Designing a minibinder against a DUF4919 domain

The chemical problem at this site is covering oily side chains while satisfying the polar groups scattered among them. The target, a DUF4919 domain-containing protein from Bacteroidota, presents a largely helical face where leucines and aromatic rings sit beside charged side chains and exposed backbone.

Target sequence: MIILEDYPFSIEQVFFTAIAYKEMDELEKSLVFFNKYYMLIETILSSGDGLSPETAMVVLNTSDEYSVINAIGFQAEMQSLTRINGKNYDIIKLFENDYNIEELYFDIDLFFGKWK

The starting binder, 87 residues long: MISIFALLYYLFVLLEKGRISPERVREIVSELPPEERERFSRVVERVISAAERGDEEELSRFFRSPEIFQEEMAEYFLERIRERRRR

Backbone model:
Amino acid sequence: MIILEDYPFSIEQVFFTAIAYKEMDELEKSLVFFNKYYMLIETILSSGDGLSPETAMVVLNTSDEYSVINAIGFQAEMQSLTRINGKNYDIIKLFENDYNIEELYFDIDLFFGKWK
Amino acid sequence: MISIFALLYYLFVLLEKGRISPERVREIVSELPPEERERFSRVVERVISAAERGDEEELSRFFRSPEIFQEEMAEYFLERIRERRRR
Repeated sequence: MIILEDYPFSIEQVFFTAIAYKEMDELEKSLVFFNKYYMLIETILSSGDGLSPETAMVVLNTSDEYSVINAIGFQAEMQSLTRINGKNYDIIKLFENDYNIEELYFDIDLFFGKWK
Repeated sequence: MISIFALLYYLFVLLEKGRISPERVREIVSELPPEERERFSRVVERVISAAERGDEEELSRFFRSPEIFQEEMAEYFLERIRERRRR
């Protein structure tokens, strides 16, 4: 019984919507979507530090993982899926960086297995 | 509620479109909390300077991707990591 359009807009889609309104000179609407974009990034960053499964950042889709990683200036090297204590995680391995963070954990349980 | 990132991005859009002066942007930024003023000072000055010079190519570069605030967003993330680790 899952409806086809169960997912909210991705962070990437929100950003491009903001840009589209900017190009249309609809600047107040553009601000609304820029704010949504940054609030989504900040919300995900506040949901966890990503340094362990227990403190994984919570996301609603796979593209949002990459949006967050790019927003904070990391480069993803590899993605793997793992199951820990009945919950599903994406682990994103990072290229060398100034912060010595080798990988980030994302809790994907809100959307994993919901796609048909 | 408004993200400081979104507010500054919007000011930069207004500046690009000639809807706000560089002087007014400086005034608004000067009213931010000192920590935020310091955090964004480099990117604000880059954008204002480009606008004062009429450098349309440099101004348009800032709007091609969400990466304009990468350094500032990284500092936000790292501060949250440091706060959690103090426990």

Every structure and effect on binding here is a computational call, not a measurement. Each mutant is built from and compared with the working design, the best so far. Replaced residues are always the binder's, and the residues they touch are the target's.

The first mutant has glutamine in place of Val13, leucine in place of Glu16, and phenylalanine in place of Leu78 and Arg85. In helix 1, Val13 packs on target Lys22 and Glu16 forms a salt bridge with it; in helix 5, Leu78 meets Tyr99 and Arg85 grazes Leu51. The predicted grip is far looser. The binder shifts, bringing Gln13 to the target's Leu45 backbone and Phe78 to Leu31. Losing the salt bridge may help unseat it.

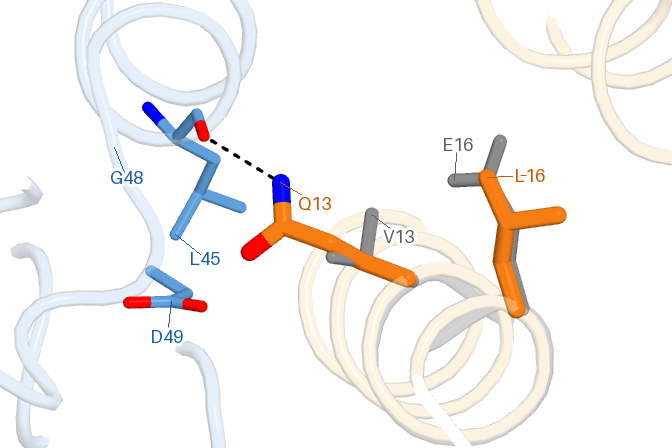
Glutamine in place of Val13 and leucine in place of Glu16 near target Leu45, Gly48 and Asp49, with the old binder laid onto the new pose (old side chains gray, new orange, target blue). These views use one predicted model apiece and draw its polar contacts as dashes; some don't hold up in repeat predictions, and the text doesn't count them.

Next comes glycine in place of Ala6, which rests on target Phe34 and Asn35, with alanine in place of Val47, which has no steady contact. The prediction: a worse binder. Gly6 only brushes the target, and binder Ile2 loses Leu31. Glycine probably costs both packing and helix stability.

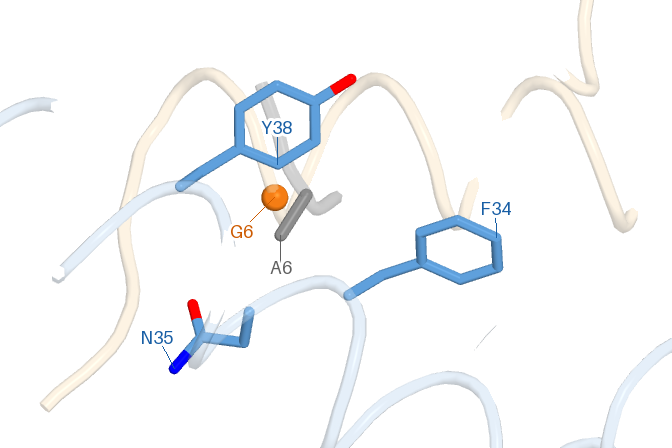
Glycine in place of Ala6, beside target Phe34, Asn35 and Tyr38.

Now take alanine in place of Ser3, methionine in place of Tyr10 and Lys17, and lysine in place of Arg84. Ser3 hydrogen-bonds to target Asn35 and Glu42, Tyr10 covers Leu27 and Leu31, Lys17 pairs with Asp25, and Arg84 bonds to the Ser46 backbone. Predicted affinity is greatly diminished. No reliable pose emerges, perhaps because polar anchors are disturbed at both ends of the site.

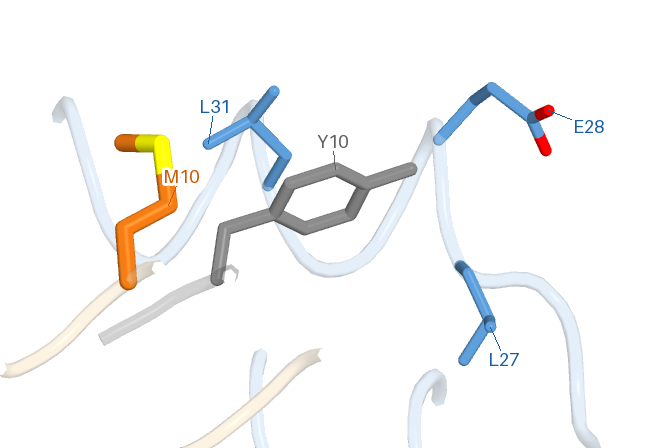
Methionine in place of Tyr10, laid onto the earlier pose, near target Leu27, Glu28 and Leu31.

Another mutant has glutamine in place of Leu14, lysine in place of Arg19, aspartate in place of Phe69 and valine in place of Gln70. The originals respectively graze target Leu27, pair with Asp25, pack on Tyr38 and bond to the Asn70 backbone. Computed binding drops sharply, and the binder's position becomes uncertain. Aspartate seems a poor substitute for a ring against Tyr38.

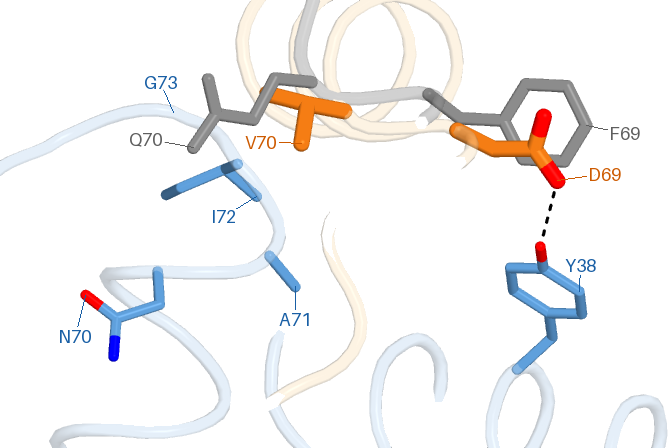
Valine in place of Gln70 and aspartate in place of Phe69, with target Tyr38 and Asn70 through Gly73.

Around target Tyr38, try phenylalanine in place of Tyr9 and Tyr76, aspartate in place of Ile68 and isoleucine in place of Phe69. Tyr9 and Phe69 pack on that ring, Ile68 skims it, and Tyr76 lies on Glu42 and Leu45. This is predicted to be much the weaker binder. With no dependable pose, disturbed aromatic packing is only a guess at why.

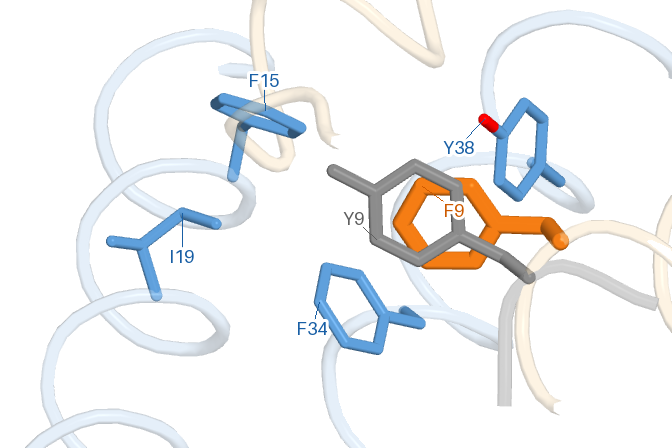
Phenylalanine in place of Tyr9, laid onto the earlier pose, near target Phe15, Ile19, Phe34 and Tyr38.

Next are valine in place of Ile2, arginine in place of Ala6, isoleucine in place of Pro66 and tyrosine in place of Phe77. Ile2 touches target Leu31, Ala6 meets Phe34 and Asn35, Pro66 rests on Phe15 and Tyr37, and Phe77 sits among Leu45, Ile72, Phe74 and Ile101. The modelled grip is far looser, with no trustworthy placement. Arginine may be too bulky for the space alanine fills.

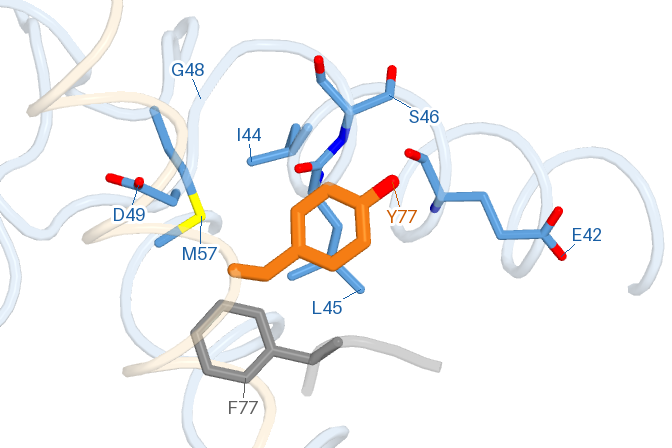
Tyrosine in place of Phe77, laid onto the earlier pose, near target Leu45, Asp49 and Met57.

Consider alanine in place of Glu16, methionine in place of Phe77, glutamine in place of Arg84 and aspartate in place of Arg85. Glu16 pairs with target Lys22, Phe77 fills the patch around Ile72, and the arginines lie by Ser46 and Leu51. The call: a much worse predicted binder. It docks differently, with Met77 on target Phe34 and Tyr38 and Asp85 near the like-charged Asp25. The lost salt bridge and ring probably help fix the original orientation.

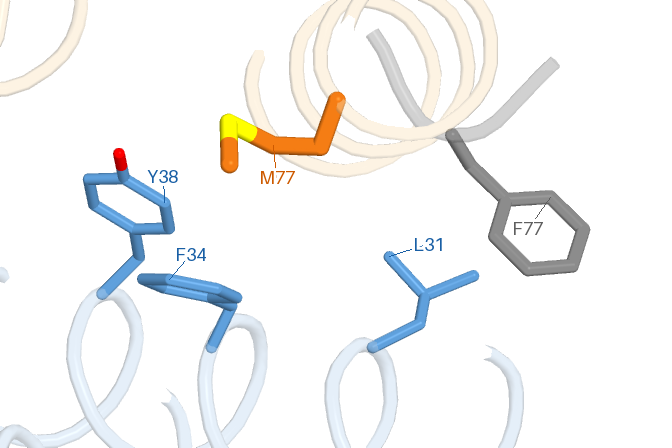
Methionine in place of Phe77, with the old binder laid onto the new pose, near target Leu31, Phe34 and Tyr38.

The next mutant has threonine in place of Met1, asparagine in place of Ala6, arginine in place of Tyr9 and glutamate in place of Gln70. Met1 and Ala6 contact target Asn35, Tyr9 packs on Phe34 and Tyr38, and Gln70 bonds to the Asn70 backbone. Expected affinity is heavily diminished. No pose is convincing, though crowding and added charge beside the aromatic rings are plausible causes.

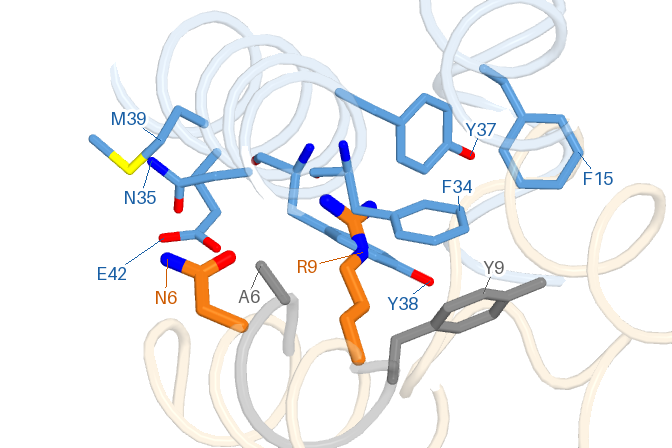
Asparagine in place of Ala6 and arginine in place of Tyr9, laid onto the earlier pose, near target Phe34, Asn35 and Tyr38.

Now try glutamine in place of Tyr9, which lies on target Phe34 and Tyr38, and phenylalanine in place of Tyr10, which covers Leu27 and Leu31. Predicted binding goes up, and both replacements enter the working design. Gln9 keeps the packing and adds a hydrogen bond to Tyr38, while Phe10 still covers the leucines. The likely lesson is to offer the target's hydroxyl a partner and its leucines a plain ring, though neither change is tested alone.

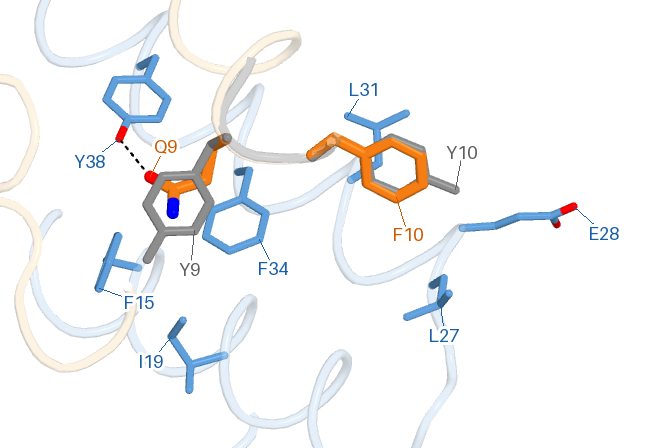
Glutamine in place of Tyr9 and phenylalanine in place of Tyr10, with target Leu27, Leu31, Phe34 and Tyr38.

Next come leucine in place of Glu67 and Phe77, glutamate in place of Leu78 and methionine in place of Ile81. Glu67 grazes target Asn70, Phe77 packs around Leu45 and Ile72, Leu78 meets Tyr99, and Ile81 touches Asp49 and Leu51. The mutant is modelled as by far the weaker binder and finds no clear seat. Removing a ring and adding charge probably spoils the oily face of helix 5.

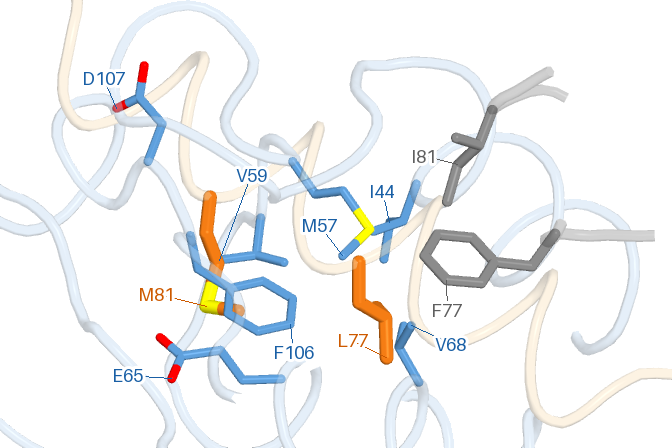
Leucine in place of Phe77 and methionine in place of Ile81, laid onto the earlier pose, with target Ile44, Met57, Val68 and Phe106.

Another combines valine in place of Phe10, proline in place of Ser65, phenylalanine in place of Glu67 and alanine in place of Arg84. Phe10 spans target Leu27 and Leu31, Ser65 and Glu67 skim Phe15 and Asn70, and Arg84 bonds to the Ser46 backbone. Its predicted grip is looser. Val10 keeps only Leu31, and Phe67 and Ala84 make no steady contact, so the shortened side chains seem to lack reach.

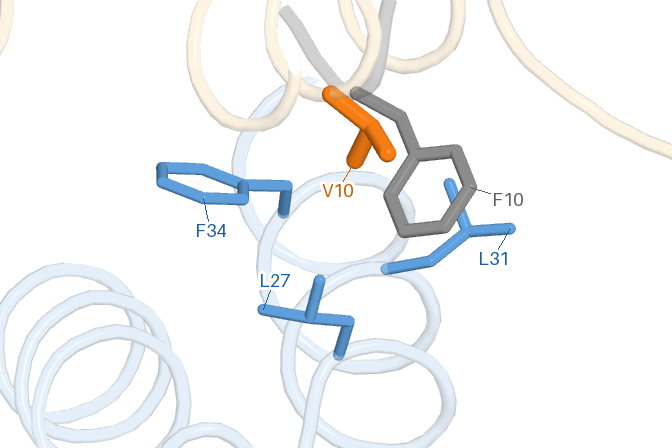
Valine in place of Phe10, near target Leu27, Leu31 and Phe34.

Then take isoleucine in place of Val13, leucine in place of Ala74, tyrosine in place of Phe77 and phenylalanine in place of Leu78. Val13 touches target Lys22 and Phe34, Ala74 and Leu78 meet Tyr99, and Phe77 contacts Leu45, Asp49, Ile72 and Phe74. The prediction: a better binder, so all four carry forward. Ile13 keeps valine's partners, Leu74 adds target Ile72 and Phe74, Phe78 adds Ile101, and Tyr77 bonds to the Asp49 backbone. Fuller packing with a satisfied hydroxyl probably explains it. Tyr77 and Phe78 each appeared in a losing mutant earlier, so accompanying changes matter.

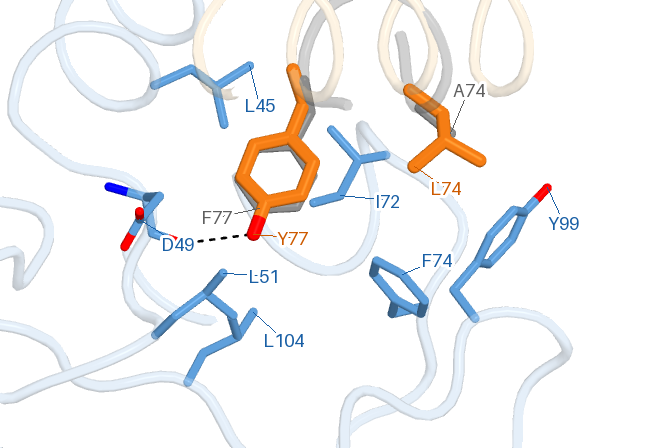
Tyrosine in place of Phe77 and leucine in place of Ala74, with target Leu45, Asp49, Ile72, Phe74 and Tyr99.

The next mutant has asparagine in place of Ser3, phenylalanine in place of Arg64, glutamate in place of Ser65 and arginine in place of Ile68. Ser3 bonds to target Asn35 and Glu42, while the others just brush Phe15 or Tyr38. Computed affinity is severely diminished, and the pose is unresolved. Asparagine may not reproduce serine's short hydrogen-bonding geometry.

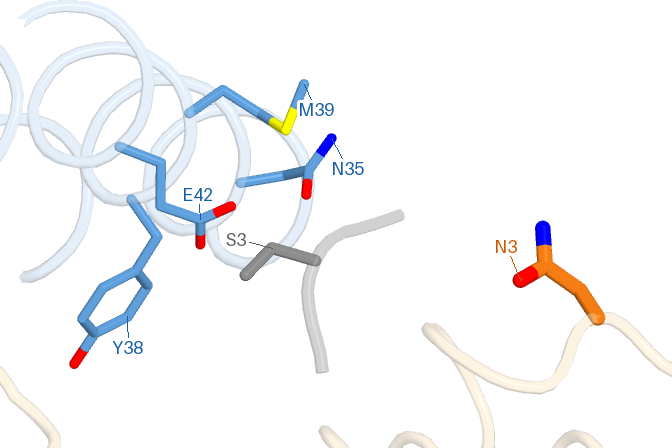
Asparagine in place of Ser3, laid onto the earlier pose, near target Asn35, Tyr38, Met39 and Glu42.

Now consider leucine in place of Phe63, glutamine in place of Glu67, serine in place of Gln70 and proline in place of Glu72. Phe63 packs on target Lys22, Gln70 bonds to the Asn70 backbone, and neither glutamate has a steady contact. Predicted binding rises, and the set joins the working design. Gln67 takes over the backbone bond, Leu63 and Ser70 touch only lightly, and Pro72 stays clear. Shedding negative charge near an acidic target may help, but the contacts alone don't explain the gain.

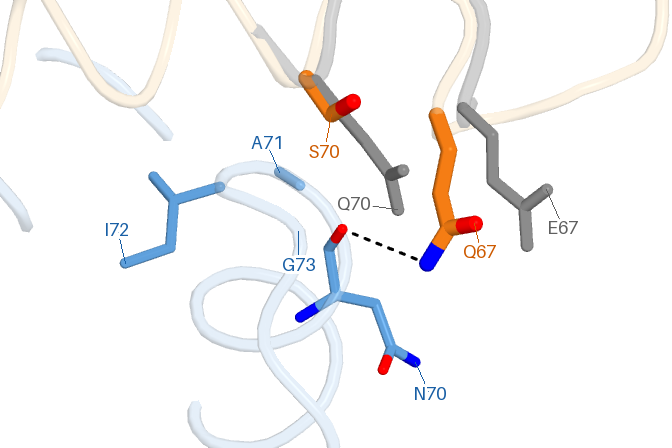
Serine in place of Gln70 and glutamine in place of Glu67, beside target Asn70, Ala71, Ile72 and Gly73.

Next is proline in place of Ser65, which grazes target Phe15, with arginine in place of Phe78, which packs on Tyr99 and Ile101. This is expected to be much the weaker binder, and it cannot be placed with confidence. Charge on that hydrophobic patch is a likely cause, though proline may also strain the binder's loop.

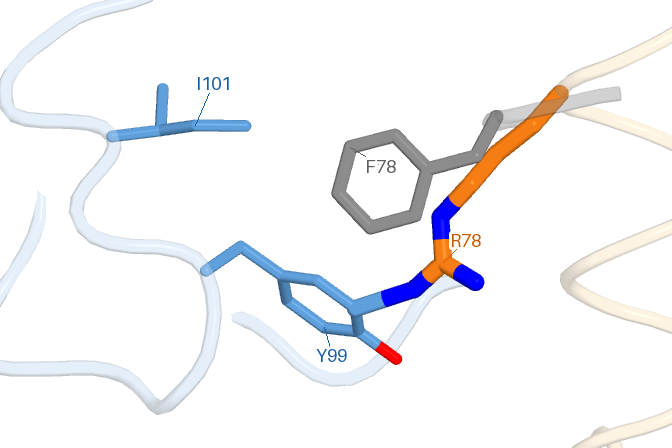
Arginine in place of Phe78, near target Tyr99 and Ile101.

Try leucine in place of Ser3, which bonds to target Asn35 and Glu42, and threonine in place of Gln67, which bonds to the Asn70 backbone. The computed grip is looser. Leu3 makes no steady contact, Thr67 merely packs, and binder Met1 loses Asn35. Binder Ile2 gains packing on Tyr38, Met39 and Glu42, apparently too little to repay the lost hydrogen bonds.

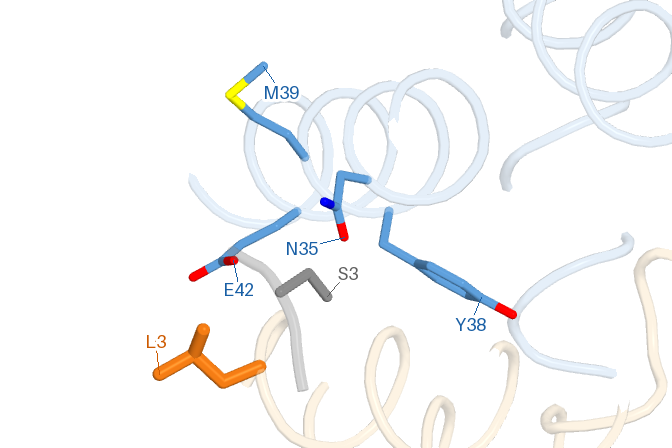
Leucine in place of Ser3, near target Asn35, Tyr38, Met39 and Glu42.

Another mutant has isoleucine in place of Phe5 and Ser65, asparagine in place of Lys17 and histidine in place of Ile81. Phe5 packs on target Tyr38 and Glu42, Ser65 skims Phe15, Lys17 pairs with Asp25, and Ile81 touches Asp49. The prediction: a far worse binder. His81 gains backbone bonds to Leu45 and Gly48, but the salt bridge disappears and binder Met1 and Ser3 lose their hydrogen bonds. Those losses probably dominate.

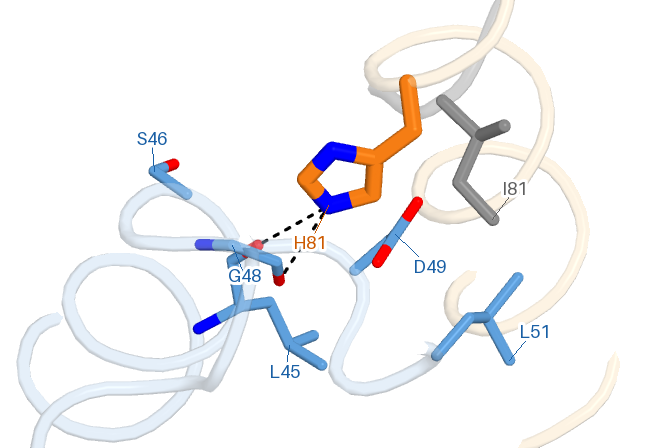
Histidine in place of Ile81, near target Leu45, Gly48 and Asp49.

Take leucine in place of Ala6 and Ile81, glutamine in place of Arg19 and glutamate in place of Gln67. Ala6 rests on target Asn35, Ile81 on Asp49, Arg19 pairs with Asp25, and Gln67 bonds to the Asn70 backbone. Predicted affinity is diminished. The leucines add Phe34 and Leu51, but Gln19 loses the salt bridge and Glu67 only packs. Binder Met1 and Ser3 again lose their hydrogen bonds, perhaps displaced by the larger Leu6.

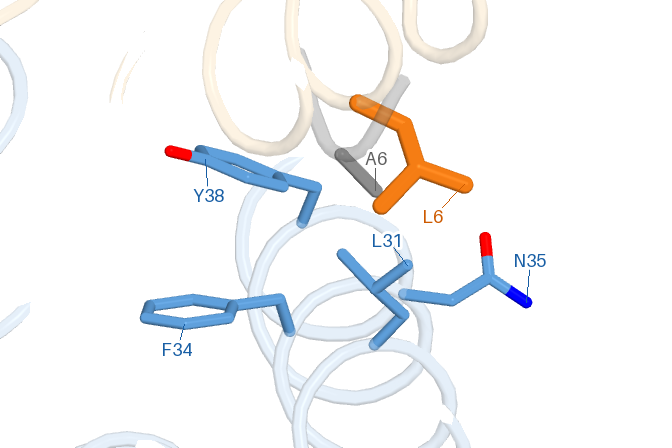
Leucine in place of Ala6, near target Leu31, Phe34, Asn35 and Tyr38.

The best design overall carries Gln9, Phe10, Ile13, Leu63, Gln67, Ser70, Pro72, Leu74, Tyr77 and Phe78. It is predicted to bind far better than the start, with a confidently modelled interface.

Its sequence: MISIFALLQFLFILLEKGRISPERVREIVSELPPEERERFSRVVERVISAAERGDEEELSRFLRSPQIFSEPMLEYYFERIRERRRR

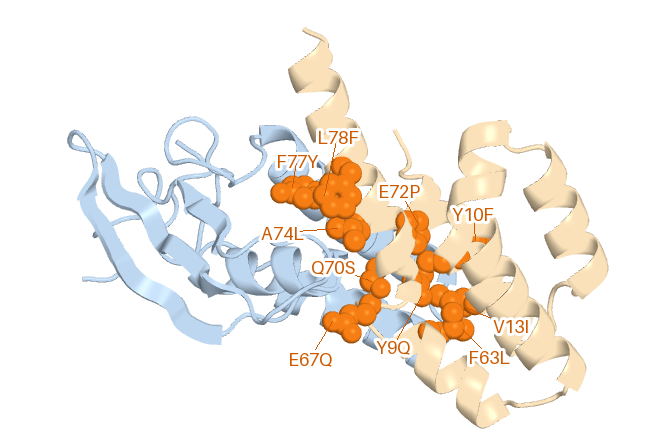
The final complex, target pale blue and binder pale orange, with side chains that differ from the start as orange spheres.

So what does this target want? Replacements came in groups, so individual preferences are inferences. Along helix 1, the predictions favor alanine at binder position 6, glutamine at 9 to bond with target Tyr38, phenylalanine at 10 over Leu27 and Leu31, and a branched hydrophobe at 13. Binder Phe5 and Phe69 also cover Tyr38. Along helix 5, they favor substantial hydrophobes at 73, 74 and 78 against the surface from target Leu45 to Ile101, with tyrosine at 77 reaching the Asp49 backbone.

They also favor keeping the polar anchors: binder Ser3 with target Asn35 and Glu42, Glu16 with Lys22, Lys17 and Arg19 with Asp25, and a glutamine within reach of the Asn70 backbone. On these predictions, avoid glycine or bulk at binder position 6, charge at 69 or 78, losing the ring at 10 or 77, and trading those anchors for extra packing.